# A nanobody against Pseudomonas PilZ

The nanobody covered a surface of the Pseudomonas pilus assembly protein PilZ where strands and loops presented aromatic side chains and prolines among acidic residues. Both ends of the target chain lay at this site.

Target sequence: MSATSVNSPAQLDYGLDTPTGRITRSAECRIGLEQVENDPFCFAIRVPAPLPEDLEQARTLVLRVEGRRLQGTVRHSERLEDDSLRLVVEPD

Starting nanobody (VHH): QWQLVESGGGLVQAGGSLRLSCTASGFTYPISVMGWYRQTAGNEREWVAFIHGGVLIFYADSVKGRFTISRDNAKNTVYLQMNSLKPEDTAVYYCAAQTIYDRGGRPIYDRYWGQGTPVTVSS

Structure prediction before any mutation:
């Protein structure tokens, strides 16, 4: 599978921390997969608007895209000028 | 004690092929990422190809279409098939790995590098 995807349908399960514990949310999104310029041990996903409201707060995620499963810890996220969200992930 | 052992380097004519291997052993924790860097004399290391979780692959632009990375999880081994080699590919190639373990509900990531295997591509 090519690591560079621009707009692929994906299933996204993401973990959130709440005062009462960790919860998991699920969404179907279109995503792009991106390399992280100065850190090849991480990957990034770009999720265009409209977004799940709480995705920016995700601490973990499981991504299913093009028949592949990726899992990891969100290092940080960034809202971009086009209202998309970029999540940098350390893979499990 | 952990080891990353590279093999497969050597001297090859331009247009030729080589297959590098790197076997990880002695690691206590799972290896989530493996890949390759290279370094020419007097320059900083540059990443070449990385494979995440056995399924997500990135290549540097300079090697796309010529190099193929793959991983055998059962052997903890990563391969780099290098085709259509150019003199500019001459470098020491280093295996890299990242482990993950859970510490009190917090994932901890550690990174490791091998000693390198030299590749020379002559014109």
């Amino acid at each position: 599978m090519s690591a560079t995807s621009v707009n692929s349908p994906a299933q996204l399960d993401y973990g959130l921390d709440t005062p009462t514990g960790r919860i998991t949310r699920s969404a179907e999104c279109r995503i792009g997969l991106e390399q992280v310029e100065n850190d090849p041990f991480c990957f990034a996903i770009r999720v265009p608007a409209p977004l799940p409201e709480d995705l920016e707060q995700a601490r973990t995620l499981v991504l299913r895209v093009e028949g592949r499963r990726l899992q990891g810890t969100v290092r940080h996220s960034e809202r971009l000028e086009d209202d998309s969200l970029r999540l940098v992930v350390e893979p499990d | 004690q952990w080891q990353l052992v590279e093999s497969g380097g050597g001297l090859v004519q331009a247009g030729g092929s080589l297959r590098l291997s790197c076997t990880a052993s002695g690691f206590t924790y799972p290896i989530s990422v493996m890949g390759w860097y290279r370094q020419t004399a007097g320059n900083e290391r540059e990443w070449v190809a990385f494979i995440h979780g056995g399924v997500l692959i990135f290549y540097a632009d300079s090697v796309k279409g010529r190099f193929t990375i793959s991983r055998d999880n059962a052997k903890n081994t990563v391969y780099l098939q290098m085709n259509s080699l150019k003199p500019e590919d001459t470098a020491v190639y280093y295996c890299a790995a990242q482990t993950i373990y859970d510490r009190g509900g917090r994932p901890i990531y550690d990174r490791y590098w091998g000693q390198g295997t030299p590749v020379t591509v002559s014109s």

All structures and outcomes described here were computed, and none was measured experimentally. Numbering is sequential along each chain and follows no antibody scheme.

Initially, target Phe41 lay against binder Val33, Tyr37, Phe50, His52, Ala96, Gln98, Arg111 and Trp113, drawn from the framework and all three complementarity-determining regions (CDRs). Each trial modified the current lead, the best design so far, and was compared with it.

## Trial 1: p.Gly53Tyr and p.Tyr109Leu

Tyrosine at CDR2 position 53 with leucine at CDR3 position 109 was predicted to be strongly deleterious. Gly53 had only grazed target Asp92, whereas Tyr109 had hydrogen-bonded to target Thr73, Asp92 and the Glu90 backbone. Leucine's side chain cannot make such bonds, but no reliable complex emerged, and either change could have been responsible.

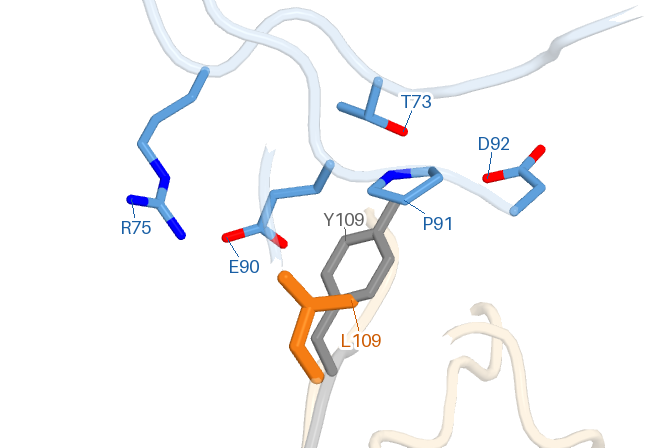
Binder p.Tyr109Leu overlaid on the earlier pose, with the old side chain gray, the new orange, and target residues, including Thr73, Glu90 and Asp92, blue. The close-ups each come from a single predicted structure, whose polar contacts are dashed; the description keeps to bonds found in a majority of the models.

## Trial 2: p.Ile57Arg and p.Arg111Phe

Arginine at CDR2 position 57 and phenylalanine at CDR3 position 111 gave a much poorer predicted binder. Ile57 had brushed target Ala3, while Arg111 had formed a salt bridge with target Asp39, despite the nearby positive charge of target Arg75. Losing that bridge may have mattered, although the changes were not separated and the variant's placement was uncertain.

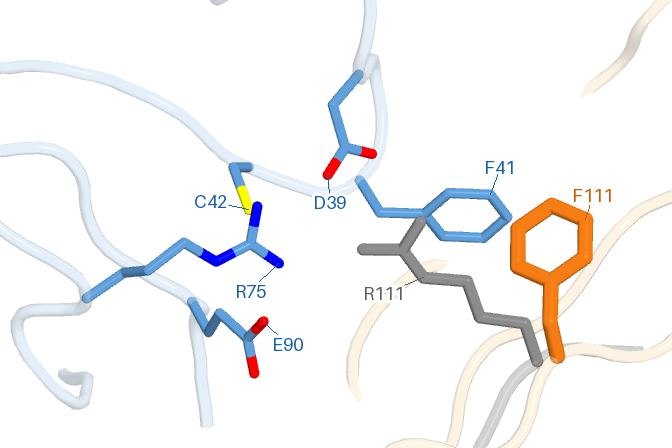
Binder p.Arg111Phe overlaid on the earlier pose, near target Asp39, Phe41 and Arg75.

## Trial 3: p.His52Leu and p.Tyr109Arg

Leucine at CDR2 position 52 with arginine at 109 was computed to be highly unfavorable. His52 had hydrogen-bonded to the target's Pro40 backbone while resting against its Phe41, Cys42, Phe43 and Pro91. Both changes removed rings that combined packing with hydrogen bonding, a plausible reason why no dependable binding geometry remained.

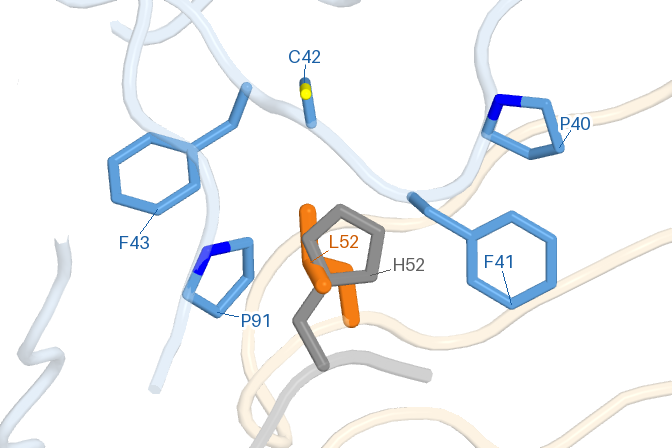
Binder p.His52Leu with target Pro40, Phe41 and Phe43.

## Trial 4: p.His52Leu and p.Gln98Arg

The same leucine, paired with arginine at CDR3 position 98, was expected to hurt severely. Gln98 had lain against target Phe41, where a longer, charged side chain might fit badly. The variant could not be placed reliably. Suspicion again fell on Leu52, without isolating it.

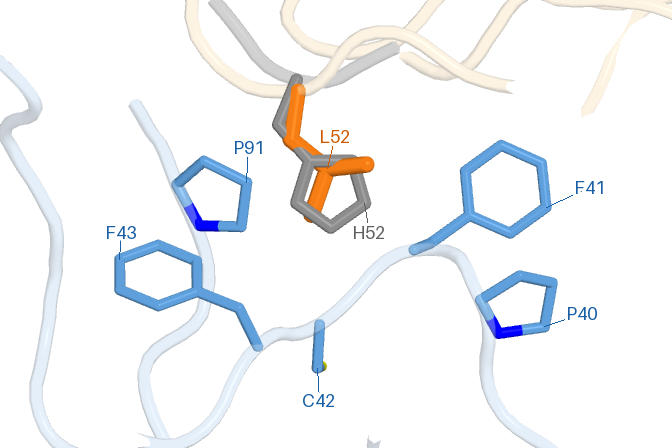
Binder p.His52Leu beside target Pro40, Cys42 and Pro91.

## Trial 5: p.Val33Ile

Replacing CDR1 Val33 with isoleucine was predicted to be sharply deleterious. Valine had nestled against target Phe41 and Pro91. One extra methylene group left the complex poorly defined, suggesting a space too tight for even a conservative enlargement.

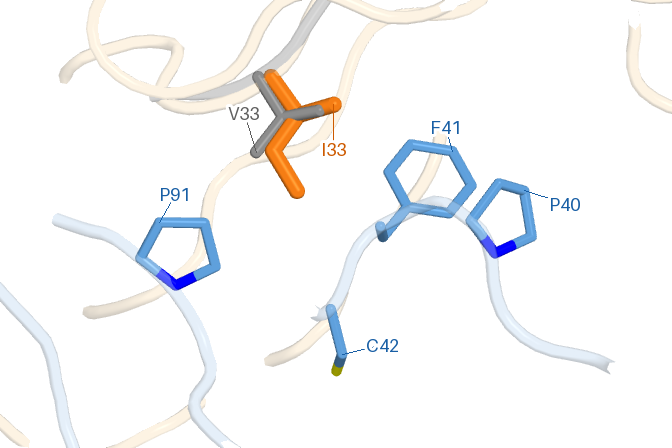
Binder p.Val33Ile overlaid on the earlier pose, with target Phe41 and Pro91.

## Trial 6: p.Tyr101Arg

Arginine at CDR3 position 101 made a better predicted binder and was carried forward. Neither the tyrosine nor the arginine touched the target consistently, so contacts did not explain the gain. Added positive charge might have suited the acidic surface at a distance.

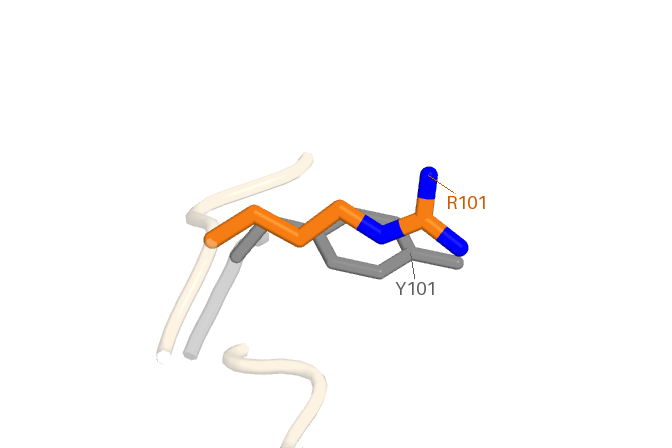
Binder p.Tyr101Arg, with no target residue near enough to draw.

## Trial 7: p.Ser32Tyr

Tyrosine at CDR1 position 32 was computed to be very unfavorable. Serine had hydrogen-bonded to the backbone of target Pro91 and touched target Asp92. Tyrosine holds its hydroxyl much farther out and probably could not reproduce that bond, though no trustworthy geometry was available to check.

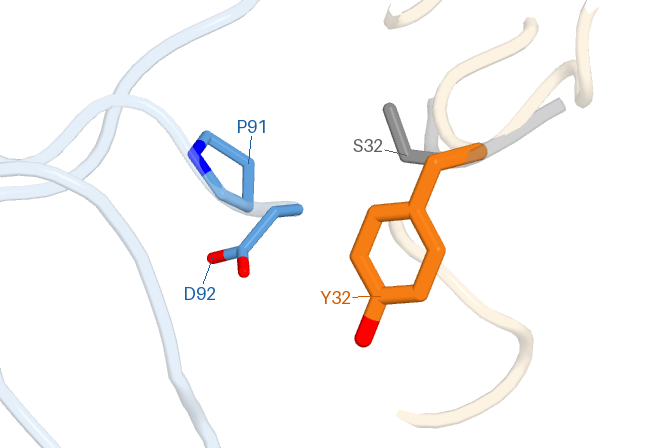
Binder p.Ser32Tyr with target Pro91 and Asp92.

## Trial 8: p.Phe58Asn

Exchanging CDR2 Phe58 for asparagine was expected to hurt greatly. The ring had covered target Glu34, Gln35 and Phe43, and without it the nanobody had no convincing placement. A small polar amide presumably could not replace that broad nonpolar face.

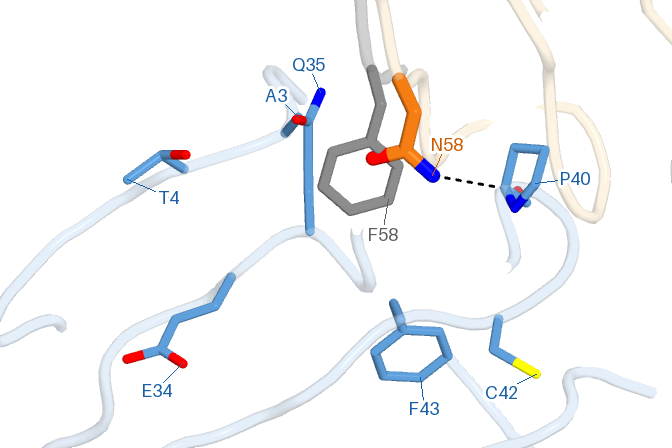
Binder p.Phe58Asn with target Glu34, Gln35 and Phe43.

## Trial 9: p.Gly53Ser and p.Ile57Pro

Serine at 53 and proline at 57, both in CDR2, yielded a poorer predicted binder. Ser53 gained a hydrogen bond to the target's Asp92 backbone, and Pro57 met target Met1 in place of isoleucine's glancing contact with Ala3. However, binder Tyr109 lost its hydrogen bond to target Asp92, and binder Arg111 lost a salt bridge that the current lead made with target Glu90. These distant losses may have outweighed the local gains.

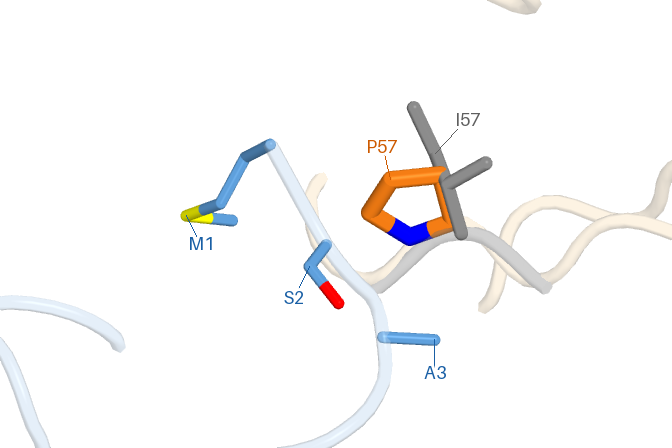
Binder p.Ile57Pro with target Met1, Ser2 and Ala3.

## Trial 10: p.Asp102Leu

Leucine at CDR3 position 102 was predicted to be beneficial and joined Arg101 in the current lead. Neither aspartate nor leucine made lasting target contact, but binder Tyr109 gained packing against target Thr73. The benefit was probably indirect, perhaps through loop shape or the removal of negative charge near an acidic partner.

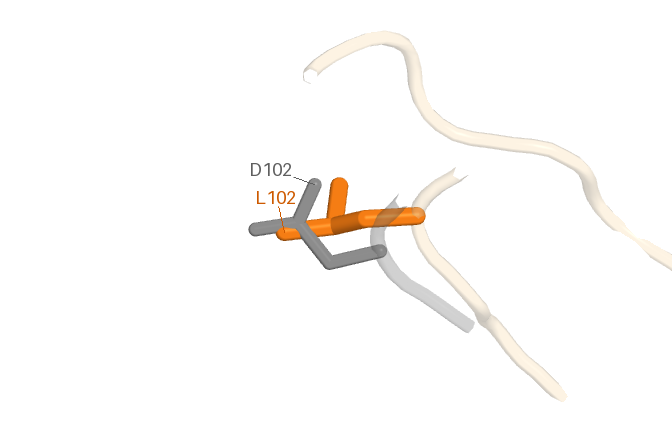
Binder p.Asp102Leu, with no target residue within drawing range.

## Trial 11: p.Gly53Ser

Alone, serine at 53 was predicted to be neutral and was not retained. It again hydrogen-bonded to the target's Asp92 backbone, where glycine had made no persistent contact. The bond may only have repaid the cost of displacing water or restricting the loop.

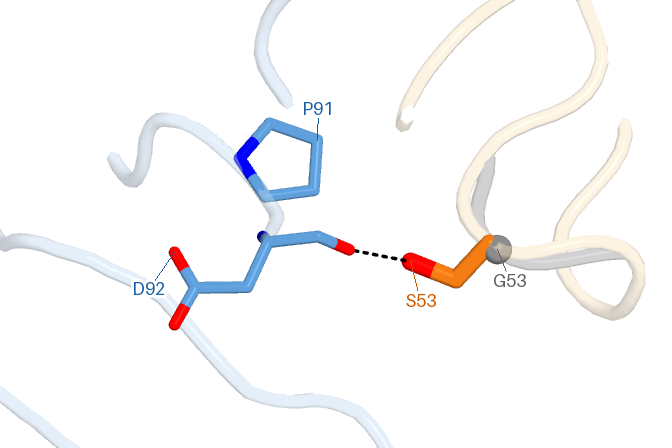
Binder p.Gly53Ser with target Pro91 and Asp92.

## Trial 12: p.Ile57Pro

Proline at 57 was computed to be unfavorable by itself. Isoleucine had lacked stable target contact, whereas the proline backbone hydrogen-bonded to target Thr4. Binder Leu56 also reached target Leu33, and binder Lys64 hydrogen-bonded to target Ser2, but binder Tyr109 lost its packing on target Thr73. Both proline variants thus disturbed Tyr109, suggesting that a constrained CDR2 backbone shifted the wider interface.

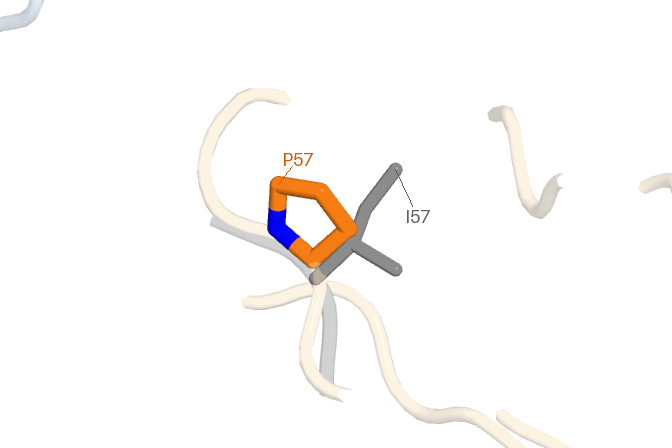
Binder p.Ile57Pro, with no target residue close enough to show.

## Trial 13: p.Ser32Arg

Arginine at CDR1 position 32 produced a far poorer predicted binder. It still touched target Asp92 but lacked serine's hydrogen bond to the target's Pro91 backbone. Together with the tyrosine result, this pointed to a need for a short polar side chain.

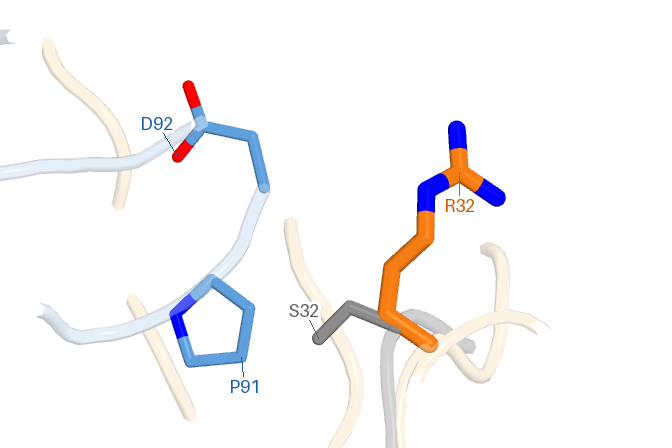
Binder p.Ser32Arg with target Pro91 and Asp92.

## Trial 14: p.Ala96Leu and p.Pro107Ser

Leucine at 96 and serine at 107, both in CDR3, were expected to hurt badly. Ala96 had contacted target Phe41, and Pro107 target Thr73. Leucine might have crowded the aromatic ring, or serine loosened the loop; with no reliable complex, these explanations could not be distinguished.

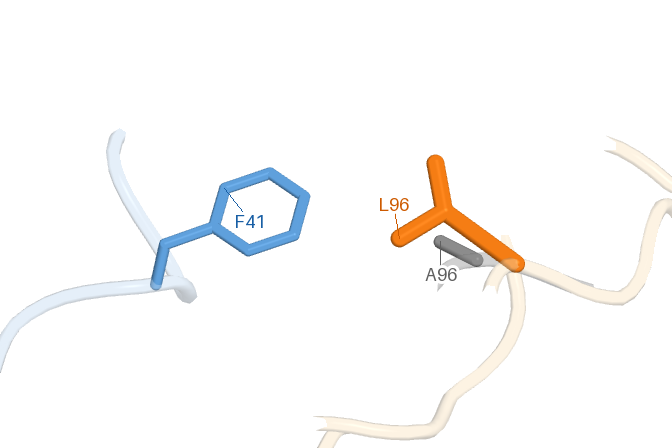
Binder p.Ala96Leu with target Phe41.

## Trial 15: p.Ile57Leu and p.Ile100Val

Leucine at CDR2 position 57 with valine at CDR3 position 100 was computed to be favorable, and both were kept. Unlike Ile57, Leu57 formed a backbone-to-backbone hydrogen bond with target Ala3, while Val100 preserved contact with target Asp92. Binder Val55 and Phe58 gained packing on target Arg68 and Ala3, respectively, and binder Pro107 left target Thr73. Moving the side-chain branch away from the backbone at 57 may have eased CDR2's fit, but neither change was tested alone.

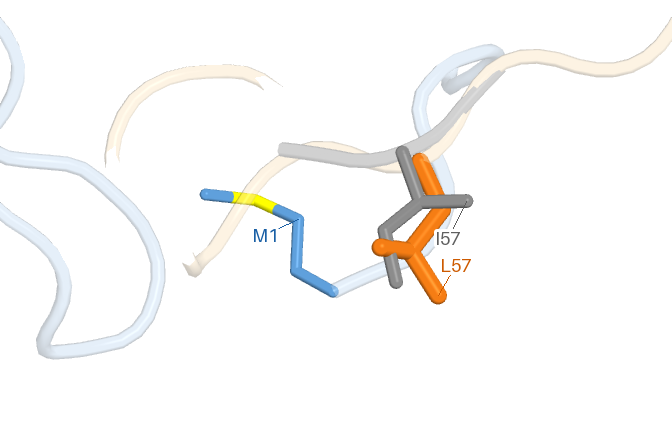
Binder p.Ile57Leu with target Met1.

## Trial 16: p.His52Pro

Proline at CDR2 position 52 was predicted to be severely deleterious. It removed the imidazole that had bonded to the target's Pro40 backbone and packed around its Phe41, and no credible complex resulted. Backbone strain was possible, but loss of histidine's contacts would also account for the leucine variants.

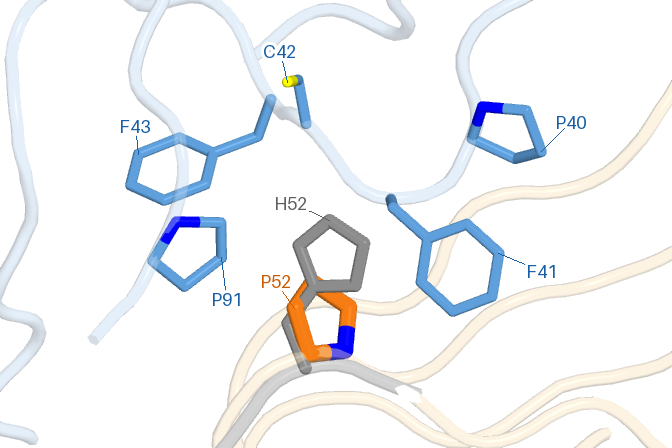
Binder p.His52Pro with target Pro40, Phe41 and Phe43.

## The final design and the target's preferences

The best design combined p.Ile57Leu, p.Ile100Val, p.Tyr101Arg and p.Asp102Leu. It was a far better predicted binder than the start, with a confidently modelled interface.

Final sequence: QWQLVESGGGLVQAGGSLRLSCTASGFTYPISVMGWYRQTAGNEREWVAFIHGGVLLFYADSVKGRFTISRDNAKNTVYLQMNSLKPEDTAVYYCAAQTVRLRGGRPIYDRYWGQGTPVTVSS

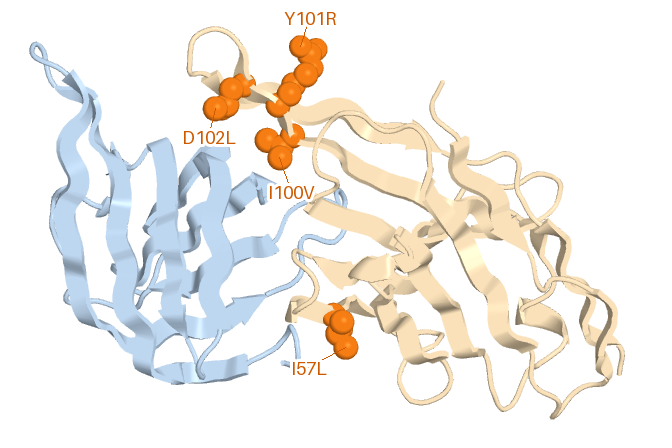
The final complex, with the target pale blue, the binder pale orange and changed side chains as orange spheres.

The predictions favored preserving the enclosure around target Phe41: aromatic binder Tyr37, Phe50 and Trp113, compact Val33 and Ala96, and hydrogen-bonding His52 and Gln98. Alongside it, hydrophobic binder Trp47, Val55, Leu56 and Phe58 covered neighboring surface. On the polar side, the models favored a short hydroxyl at binder position 32, tyrosine at 109, and arginine at 111 to pair with target Asp39 and Glu90, although several of these positions were changed only in pairs or not at all.

Predicted gains came from the margins, through modest aliphatic exchanges at binder positions 57 and 100 together and a shift toward positive net charge at 101 and 102. The models disfavored bulk at 32 or 33, proline at 52 or 57, and a small polar residue at 58. New contacts offered no assured advantage, especially when established ones were lost.